Side-chain swaps in an antibody Fv against an HMA domain protein

The target is an HMA domain protein: MPKTLSIDEMGCEGCEDIVENALAGVAAVSDVDADHESGTVTVDGDATDDDLLRSVELAGYDAELADA

The starting Fv, with heavy (HC) and light (LC) chains each numbered sequentially, is: VH: QVQLVQSGAEVKKPGASVKVSCKASGYIFIIYQMNWVRQATGQGLEWMGWINIILDTAGYAQKFQGRVTMTRNTSISTAYMELSSLRSEDTAVYYCARPRPGKPFPSFEYWGQGTTVTVSS VL: QSVLTQPPSVSAAPGQKVTISCSGSSSNIGATYVSWYQQLPGTAPKLLIYDNNKRPSGIPDRFSGSKSGTSATLGITGLQTGDEADYYCGTGDSSEPYTSVFGGGTKLTVL

Here is the predicted structure of the unmutated complex.
Amino acid sequence: MPKTLSIDEMGCEGCEDIVENALAGVAAVSDVDADHESGTVTVDGDATDDDLLRSVELAGYDAELADA
Amino acid sequence: QVQLVQSGAEVKKPGASVKVSCKASGYIFIIYQMNWVRQATGQGLEWMGWINIILDTAGYAQKFQGRVTMTRNTSISTAYMELSSLRSEDTAVYYCARPRPGKPFPSFEYWGQGTTVTVSS
Amino acid sequence: QSVLTQPPSVSAAPGQKVTISCSGSSSNIGATYVSWYQQLPGTAPKLLIYDNNKRPSGIPDRFSGSKSGTSATLGITGLQTGDEADYYCGTGDSSEPYTSVFGGGTKLTVL
């Protein structure tokens, strides 16, 4: 099942790139797709919630898990 | 301009260890993983492993599990690969490689110049 | 024994077209993205194709990639003597997360 993160202040395609790069580097992530218009990113794979959230936070964004 | 500059050539005896450095510039170091790939003379490319710079976690190819350690120092934008218990078969050029953004299964867009490691008695 | 199988060599004359195949499995080519690398003698590999069929900036359109099922193909048209190099396919592997794998390489000779 893909996971969806809600990302505060992801307002542009450049911000999408930063968030996608941070999440793409997490072990067990198989795909990432950020959308600045909805402020969300979908993540496929078996990465833990903590690794996903921590990676986005260390990249400079506030994130939480959200329903799709 | 993205650059990956590796440490110089090494000559080692069997049983020793080698630590190769890869200094990155021209991009945000912590948000890209770093991969290590080696190539023995006249042979193909062999992926060794990767390190997630932001989380400081690494994954290794099974062949190298137990002999390789990948680390980084974010204050100087440098990744390291250390290979222990060296054998003559470890003689190779060792590359660091940074992926393209956006995909977890990397396409290695930038490569270091390579570090030749020679293991001989 | 490479996980991804490539022919050991191919050759063609200048101006001609060549294709290089890469055969894998459902967990690598089938489930992930294919990249292709050119390695000129004495140099580091250079990315030619990413995401199966996309070219990085600076790569001419005579290099092309495709993927179908568990196979991928690099196409090179208008061959030049400077294309003489080793070519590698590369992928991830969904059965072993974060694993990257390469083909055994194909030596292209331009006659």

All structures and effects on binding described here are computed, not measured.

1. The first mutant carries HC Ile54Leu in CDR-H2. The starting design, which serves as the template, cannot be placed reliably on the target, so its contacts are unknown. With this swap in place, predicted binding falls. The mutant's placement is also uncertain, leaving the preference between these isomers unexplained.

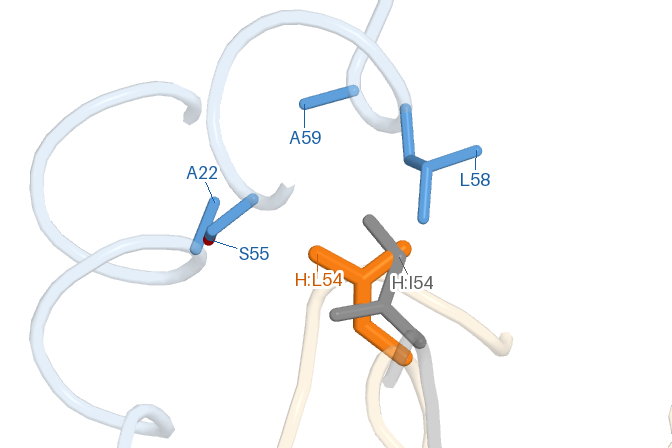
HC Ile54Leu is shown with the old side chain in gray, the new one in orange, and target Ala22, Ser55, Leu58 and Ala59 in blue. Only one of the repeated predictions is pictured each time, with dashes for its possible hydrogen bonds; a bond that most other predictions lack is treated as absent in the text.

2. HC Asn52Met and HC Leu55Glu alter two more CDR-H2 residues with unknown partners. On this prediction, the pair would make binding weaker. The loop loses an amide and gains a charge, but no dependable structure shows which matters.

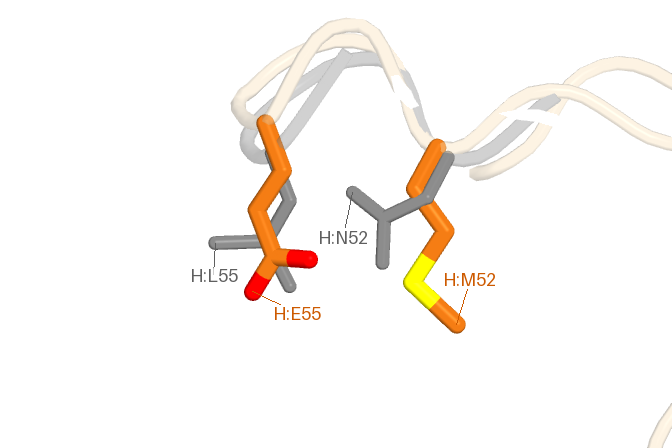
HC Leu55Glu and Asn52Met are shown with the old binder laid onto the new pose and no target residue close enough to draw.

3. HC Gly102Lys in CDR-H3 is combined with LC Thr32Arg and Tyr33Asp in CDR-L1 and LC Gly92Glu in CDR-L3. The old contacts are again undefined. Introducing these swaps is predicted to raise binding, and the mutant becomes the template. HC Lys102 forms salt bridges with Asp17 and Glu20 on a target helix, while its backbone hydrogen-bonds to target Asn21. The new LC residues make no consistent contact. Charge pairing is therefore a plausible cause, although the lysine is not tested alone.

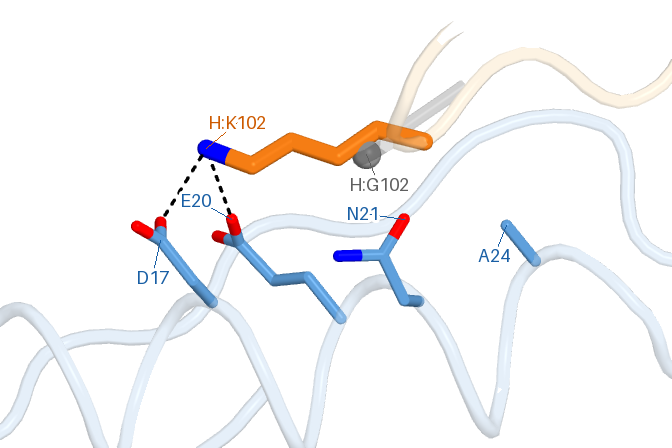
HC Gly102Lys is shown with target Asp17, Glu20, Asn21 and Ala24.

4. HC Ile31Val and HC Tyr32Phe change CDR-H1, where the isoleucine rests on target Ile18, Asn21 and Ala22 and the tyrosine on Asn21. After these swaps, the Fv is expected to bind more loosely. Its position becomes uncertain. Removing a methyl group and a hydroxyl may loosen the fit against this helix.

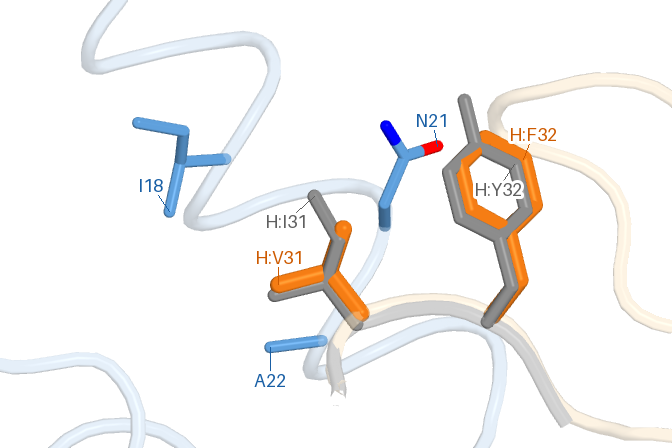
HC Ile31Val and Tyr32Phe are shown with target Ile18, Asn21 and Ala22.

5. This mutant combines HC Tyr32Ser, Gln33Pro and Ile54Val with LC Tyr98Phe. In the template, HC Tyr32 meets target Asn21, HC Gln33 grazes Gly25, and HC Ile54 lies against Ser55, Leu58 and Ala59. LC Tyr98 covers target Ala27 and Ala28 and hydrogen-bonds to the latter's backbone. Relative to the template, the mutant is a far poorer predicted binder, with no reliable placement. Smaller side chains and a proline-constrained loop could both contribute.

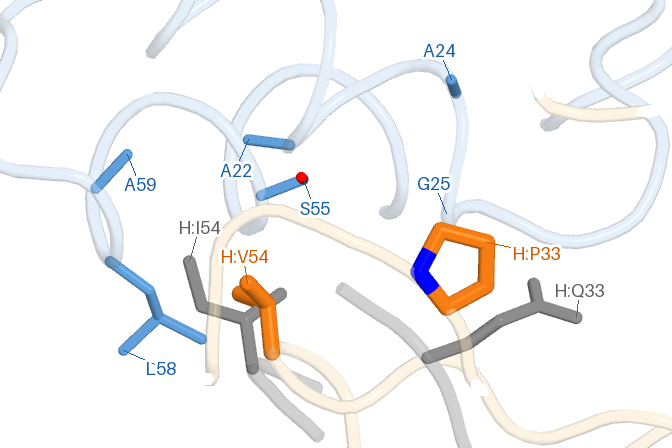
HC Ile54Val and Gln33Pro are shown with target Ala22, Ala24, Gly25, Ser55, Leu58 and Ala59.

6. HC Leu55Glu alone replaces a leucine nestled against target Val26, Asp51, Arg54 and Ser55. From what the model says, the swap likely diminishes binding greatly. No clear binding mode remains. Glutamate might pair with target Arg54, but lost nonpolar packing and repulsion from Asp51 probably outweigh that opportunity.

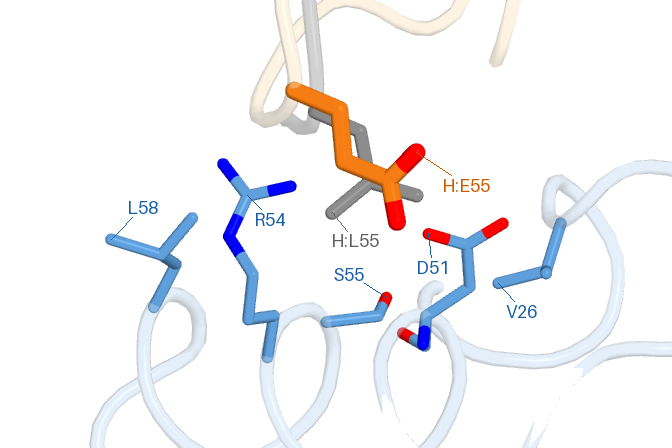
HC Leu55Glu is laid onto the template's pose beside target Val26, Asp51, Arg54, Ser55 and Leu58.

7. HC Pro101His and HC Lys102Arg replace a proline that brushes target Asn21 and the lysine paired with target Asp17 and Glu20. With both in place, computed binding falls sharply. The new contacts cannot be assigned. Since arginine keeps the charge, the cause may be its bulkier tip or the loss of proline's restraint on CDR-H3.

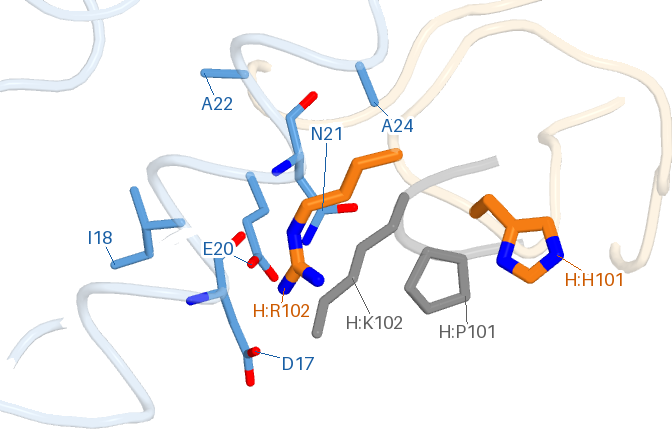
HC Lys102Arg and Pro101His are laid onto the template's pose beside target Asp17, Ile18, Glu20 and Asn21.

8. HC Ile54Leu, Lys102Gly and Pro104Ser accompany LC Tyr98Ile. On the target, the old residues touch the helix around Leu58, the Asp17 and Glu20 pair, Ala24, and the loop at Ala27 and Ala28, respectively. On this prediction, binding would be much weaker. The complex is poorly defined. Glycine cannot keep the salt bridges, though any of the other swaps may add to the loss.

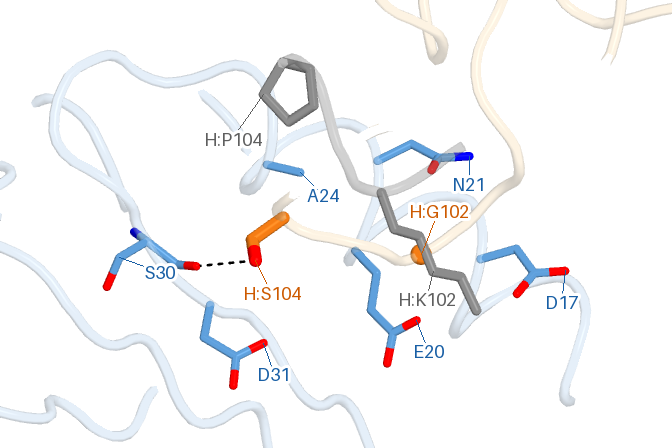
HC Lys102Gly and Pro104Ser are shown with target Asp17, Glu20, Asn21, Ala24, Ser30 and Asp31.

9. HC Gln33Asn shortens a CDR-H1 side chain that only grazes target Gly25. Introducing it is predicted to raise binding greatly, and this mutant becomes the template. HC Asn33 sits against Gly25 and hydrogen-bonds to its backbone, while HC Pro104 now reaches target Val29 and Ser30. Glycine leaves the backbone accessible, and removing one methylene from the binder probably aligns the amide with it.

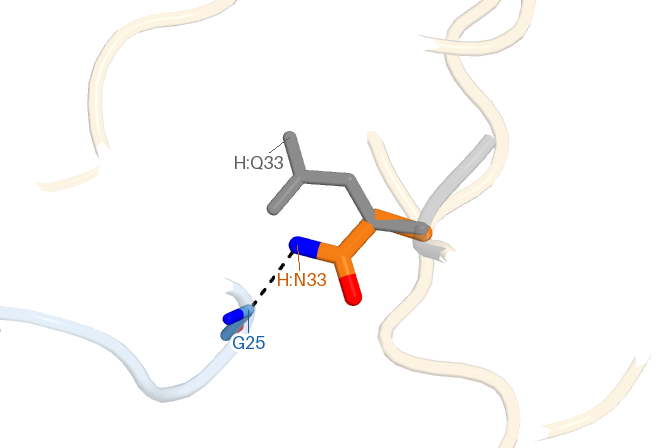
HC Gln33Asn is shown with target Gly25.

10. HC Asn33Lys, Trp50Gln, Leu55Lys and Lys102Arg come together. On the target, the asparagine bonds to Gly25, the tryptophan covers Gly25 and Ala27, the leucine meets Asp51, Arg54 and Ser55, and the lysine pairs with Asp17. After these swaps, the Fv is expected to bind far more loosely. It has no settled position. Long, charged side chains may be unable to replace a short-range hydrogen bond and nonpolar packing.

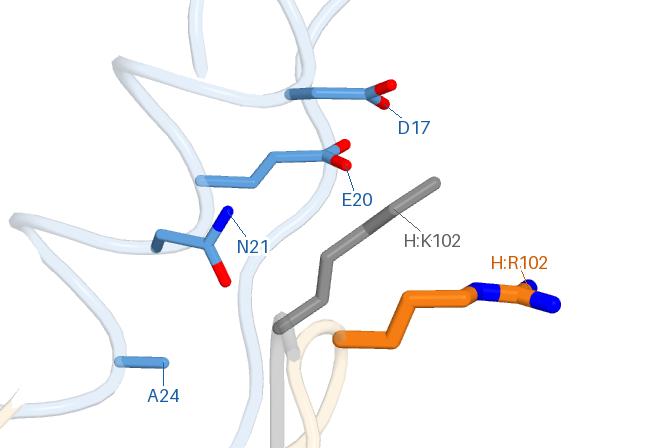
HC Lys102Arg is laid onto the template's pose beside target Asp17, Glu20, Asn21 and Ala24.

11. HC Leu55Val shortens the residue against target Asp51, Arg54 and Ser55, and LC Tyr98Asp replaces the ring on target Ala27. Relative to the template, the pair makes a much poorer binder in the model. The geometry is unresolved, but valine may lack the reach, and aspartate is a poor partner for an alanine methyl group.

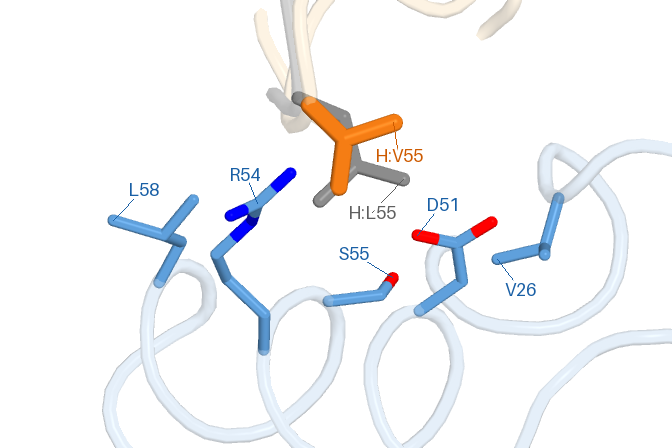
HC Leu55Val is shown with target Val26, Asp51, Arg54, Ser55 and Leu58.

12. HC Ile54Leu joins HC Pro101Glu, Lys102Gly and Pro104Ser. The isoleucine contacts target Ser55, Leu58 and Ala59, while the CDR-H3 residues span target Asp17, Glu20, Asn21, Val29 and Ser30. According to the model, these swaps likely diminish binding severely. No trustworthy arrangement emerges. CDR-H3 becomes more negative near an acidic patch and probably more flexible, either of which could be costly.

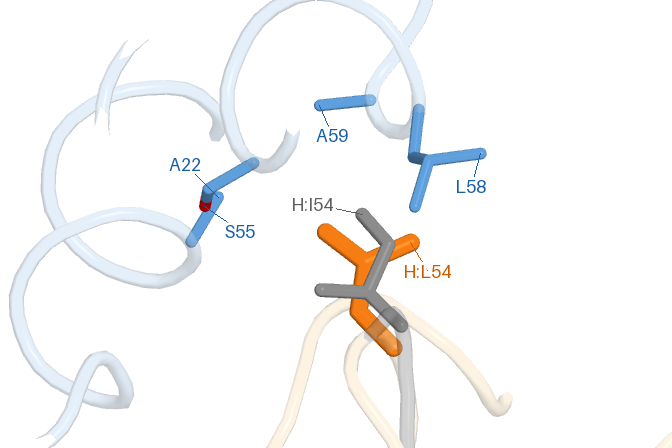
HC Ile54Leu is shown with target Ala22, Ser55, Leu58 and Ala59.

13. HC Asn33Thr and LC Tyr98Phe replace the amide bonded to target Gly25 and the tyrosine on target Ala27. With these in place, predicted binding falls steeply. HC Thr33 still touches Gly25 but lacks the hydrogen bond, and LC Phe98 lies against target Ala27 and Ala28. Because packing persists, the missing bond is a likely cause, although the lost tyrosine hydroxyl may also matter.

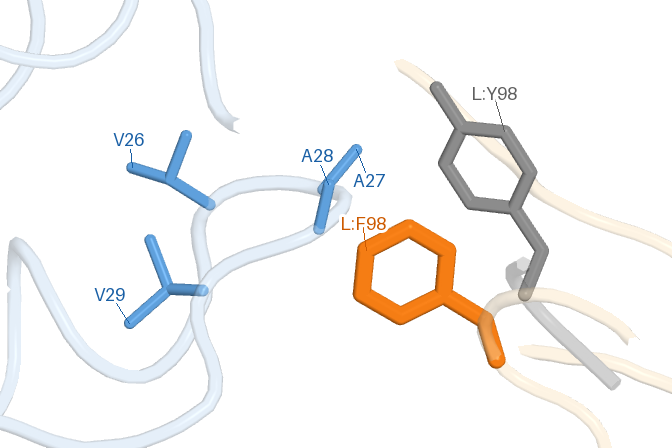
LC Tyr98Phe is shown with target Val26, Ala27, Ala28 and Val29.

14. HC Leu55Phe and Lys102Gly are combined with LC Ala31Phe and Tyr98Arg. The leucine meets the target helix around Arg54, the lysine the acidic pair, and the tyrosine target Ala27; LC Ala31 has no regular partner. On this prediction, binding would be far weaker. The contacts become indeterminate. Losing the lysine's charge pairing and crowding the helix with a ring are both possible causes.

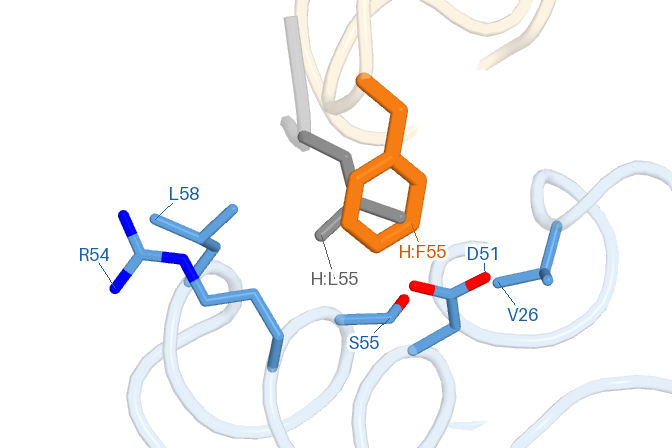
HC Leu55Phe is shown with target Val26, Asp51, Arg54, Ser55 and Leu58.

15. HC Trp50Tyr shrinks the CDR-H2 ring on target Gly25 and Ala27, and LC Glu92Gly restores the starting residue at a position with no stable contact. Introducing both is expected to raise binding, and the mutant becomes the template. HC Tyr50 only skims the same residues, but LC Pro97 now rests on target Ala27 and forms a backbone-to-backbone hydrogen bond with Ala28. The smaller ring, the flexible glycine or both may let CDR-L3 settle closer.

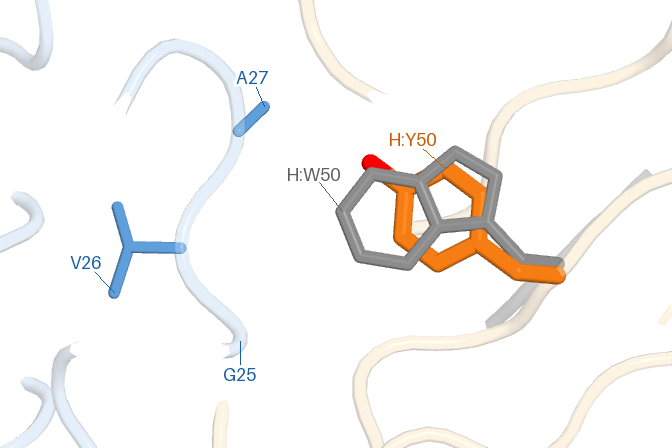
HC Trp50Tyr is shown with target Gly25, Val26 and Ala27.

16. HC Pro104Tyr replaces the CDR-H3 proline lying on target Val29 and Ser30. After this swap, the Fv is predicted to bind more loosely. The tyrosine nevertheless touches target Ala24, Val29, Ser30, Asp31 and Val32, hydrogen-bonding to Asp31 and the Val32 backbone. These contacts do not explain the loss; proline may help by holding the loop in shape.

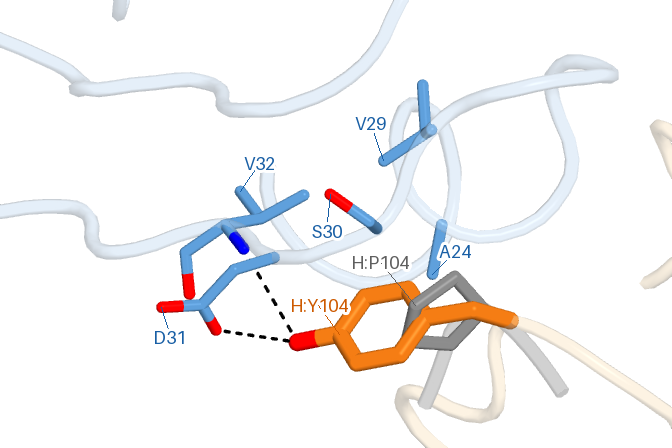
HC Pro104Tyr is shown with target Ala24, Val29, Ser30, Asp31 and Val32.

17. HC Asn52Ser and HC Leu55Thr replace an asparagine hydrogen-bonded to the target Gly25 backbone and the leucine against target Asp51, Arg54 and Ser55. Relative to the template, the mutant is modelled as a far poorer binder. Its orientation is uncertain, but both new side chains may be too short to preserve those interactions.

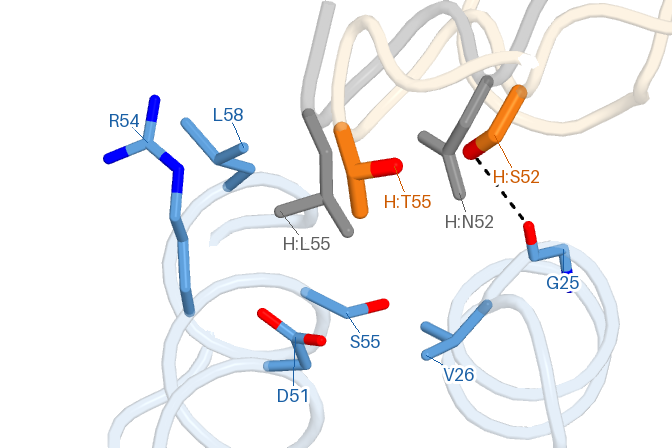
HC Leu55Thr and Asn52Ser are shown with target Gly25, Val26, Asp51, Arg54, Ser55 and Leu58.

The best design overall is mutant 15: VH: QVQLVQSGAEVKKPGASVKVSCKASGYIFIIYNMNWVRQATGQGLEWMGYINIILDTAGYAQKFQGRVTMTRNTSISTAYMELSSLRSEDTAVYYCARPRPKKPFPSFEYWGQGTTVTVSS VL: QSVLTQPPSVSAAPGQKVTISCSGSSSNIGARDVSWYQQLPGTAPKLLIYDNNKRPSGIPDRFSGSKSGTSATLGITGLQTGDEADYYCGTGDSSEPYTSVFGGGTKLTVL

It differs from the start by HC Gln33Asn, Trp50Tyr and Gly102Lys and LC Thr32Arg and Tyr33Asp. Its predicted binding is far better, and its interface is modelled with confidence.

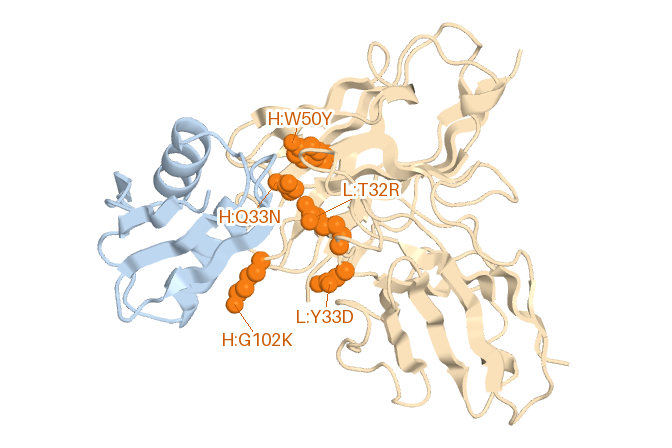
The final complex shows the target in pale blue, the binder in pale orange, and side chains that differ from the start as orange spheres.

Against this target, the predictions favor short amides at HC 33 and HC 52 that hydrogen-bond to the backbone of target Gly25, with the clearest evidence for HC Asn33. They favor lysine at HC 102 opposite target Asp17 and Glu20, while HC Ile28, Ile31 and Tyr32 cover Ile18 and Asn21 on the same helix. The target helix running through Asp51 and Ala59 suits the aliphatic HC Ile54 and Leu55. Prolines complete the interface, HC Pro104 against target Val29 and Ser30 and LC Pro97 against target Ala27 and Ala28. Tyrosine at HC 50, glycine at LC 92 and tyrosine at LC 98 are also favored, though only on the evidence of combined swaps.

The predictions argue against glutamate at HC 55, leucine at HC 54, the longer glutamine at HC 33 and tyrosine at HC 104. Mutants that exchange HC Lys102 for arginine or glycine also fare poorly, always alongside other changes. Side-chain length and shape appear to matter here even when chemical character is conserved, and a wider set of contacts need not improve predicted binding.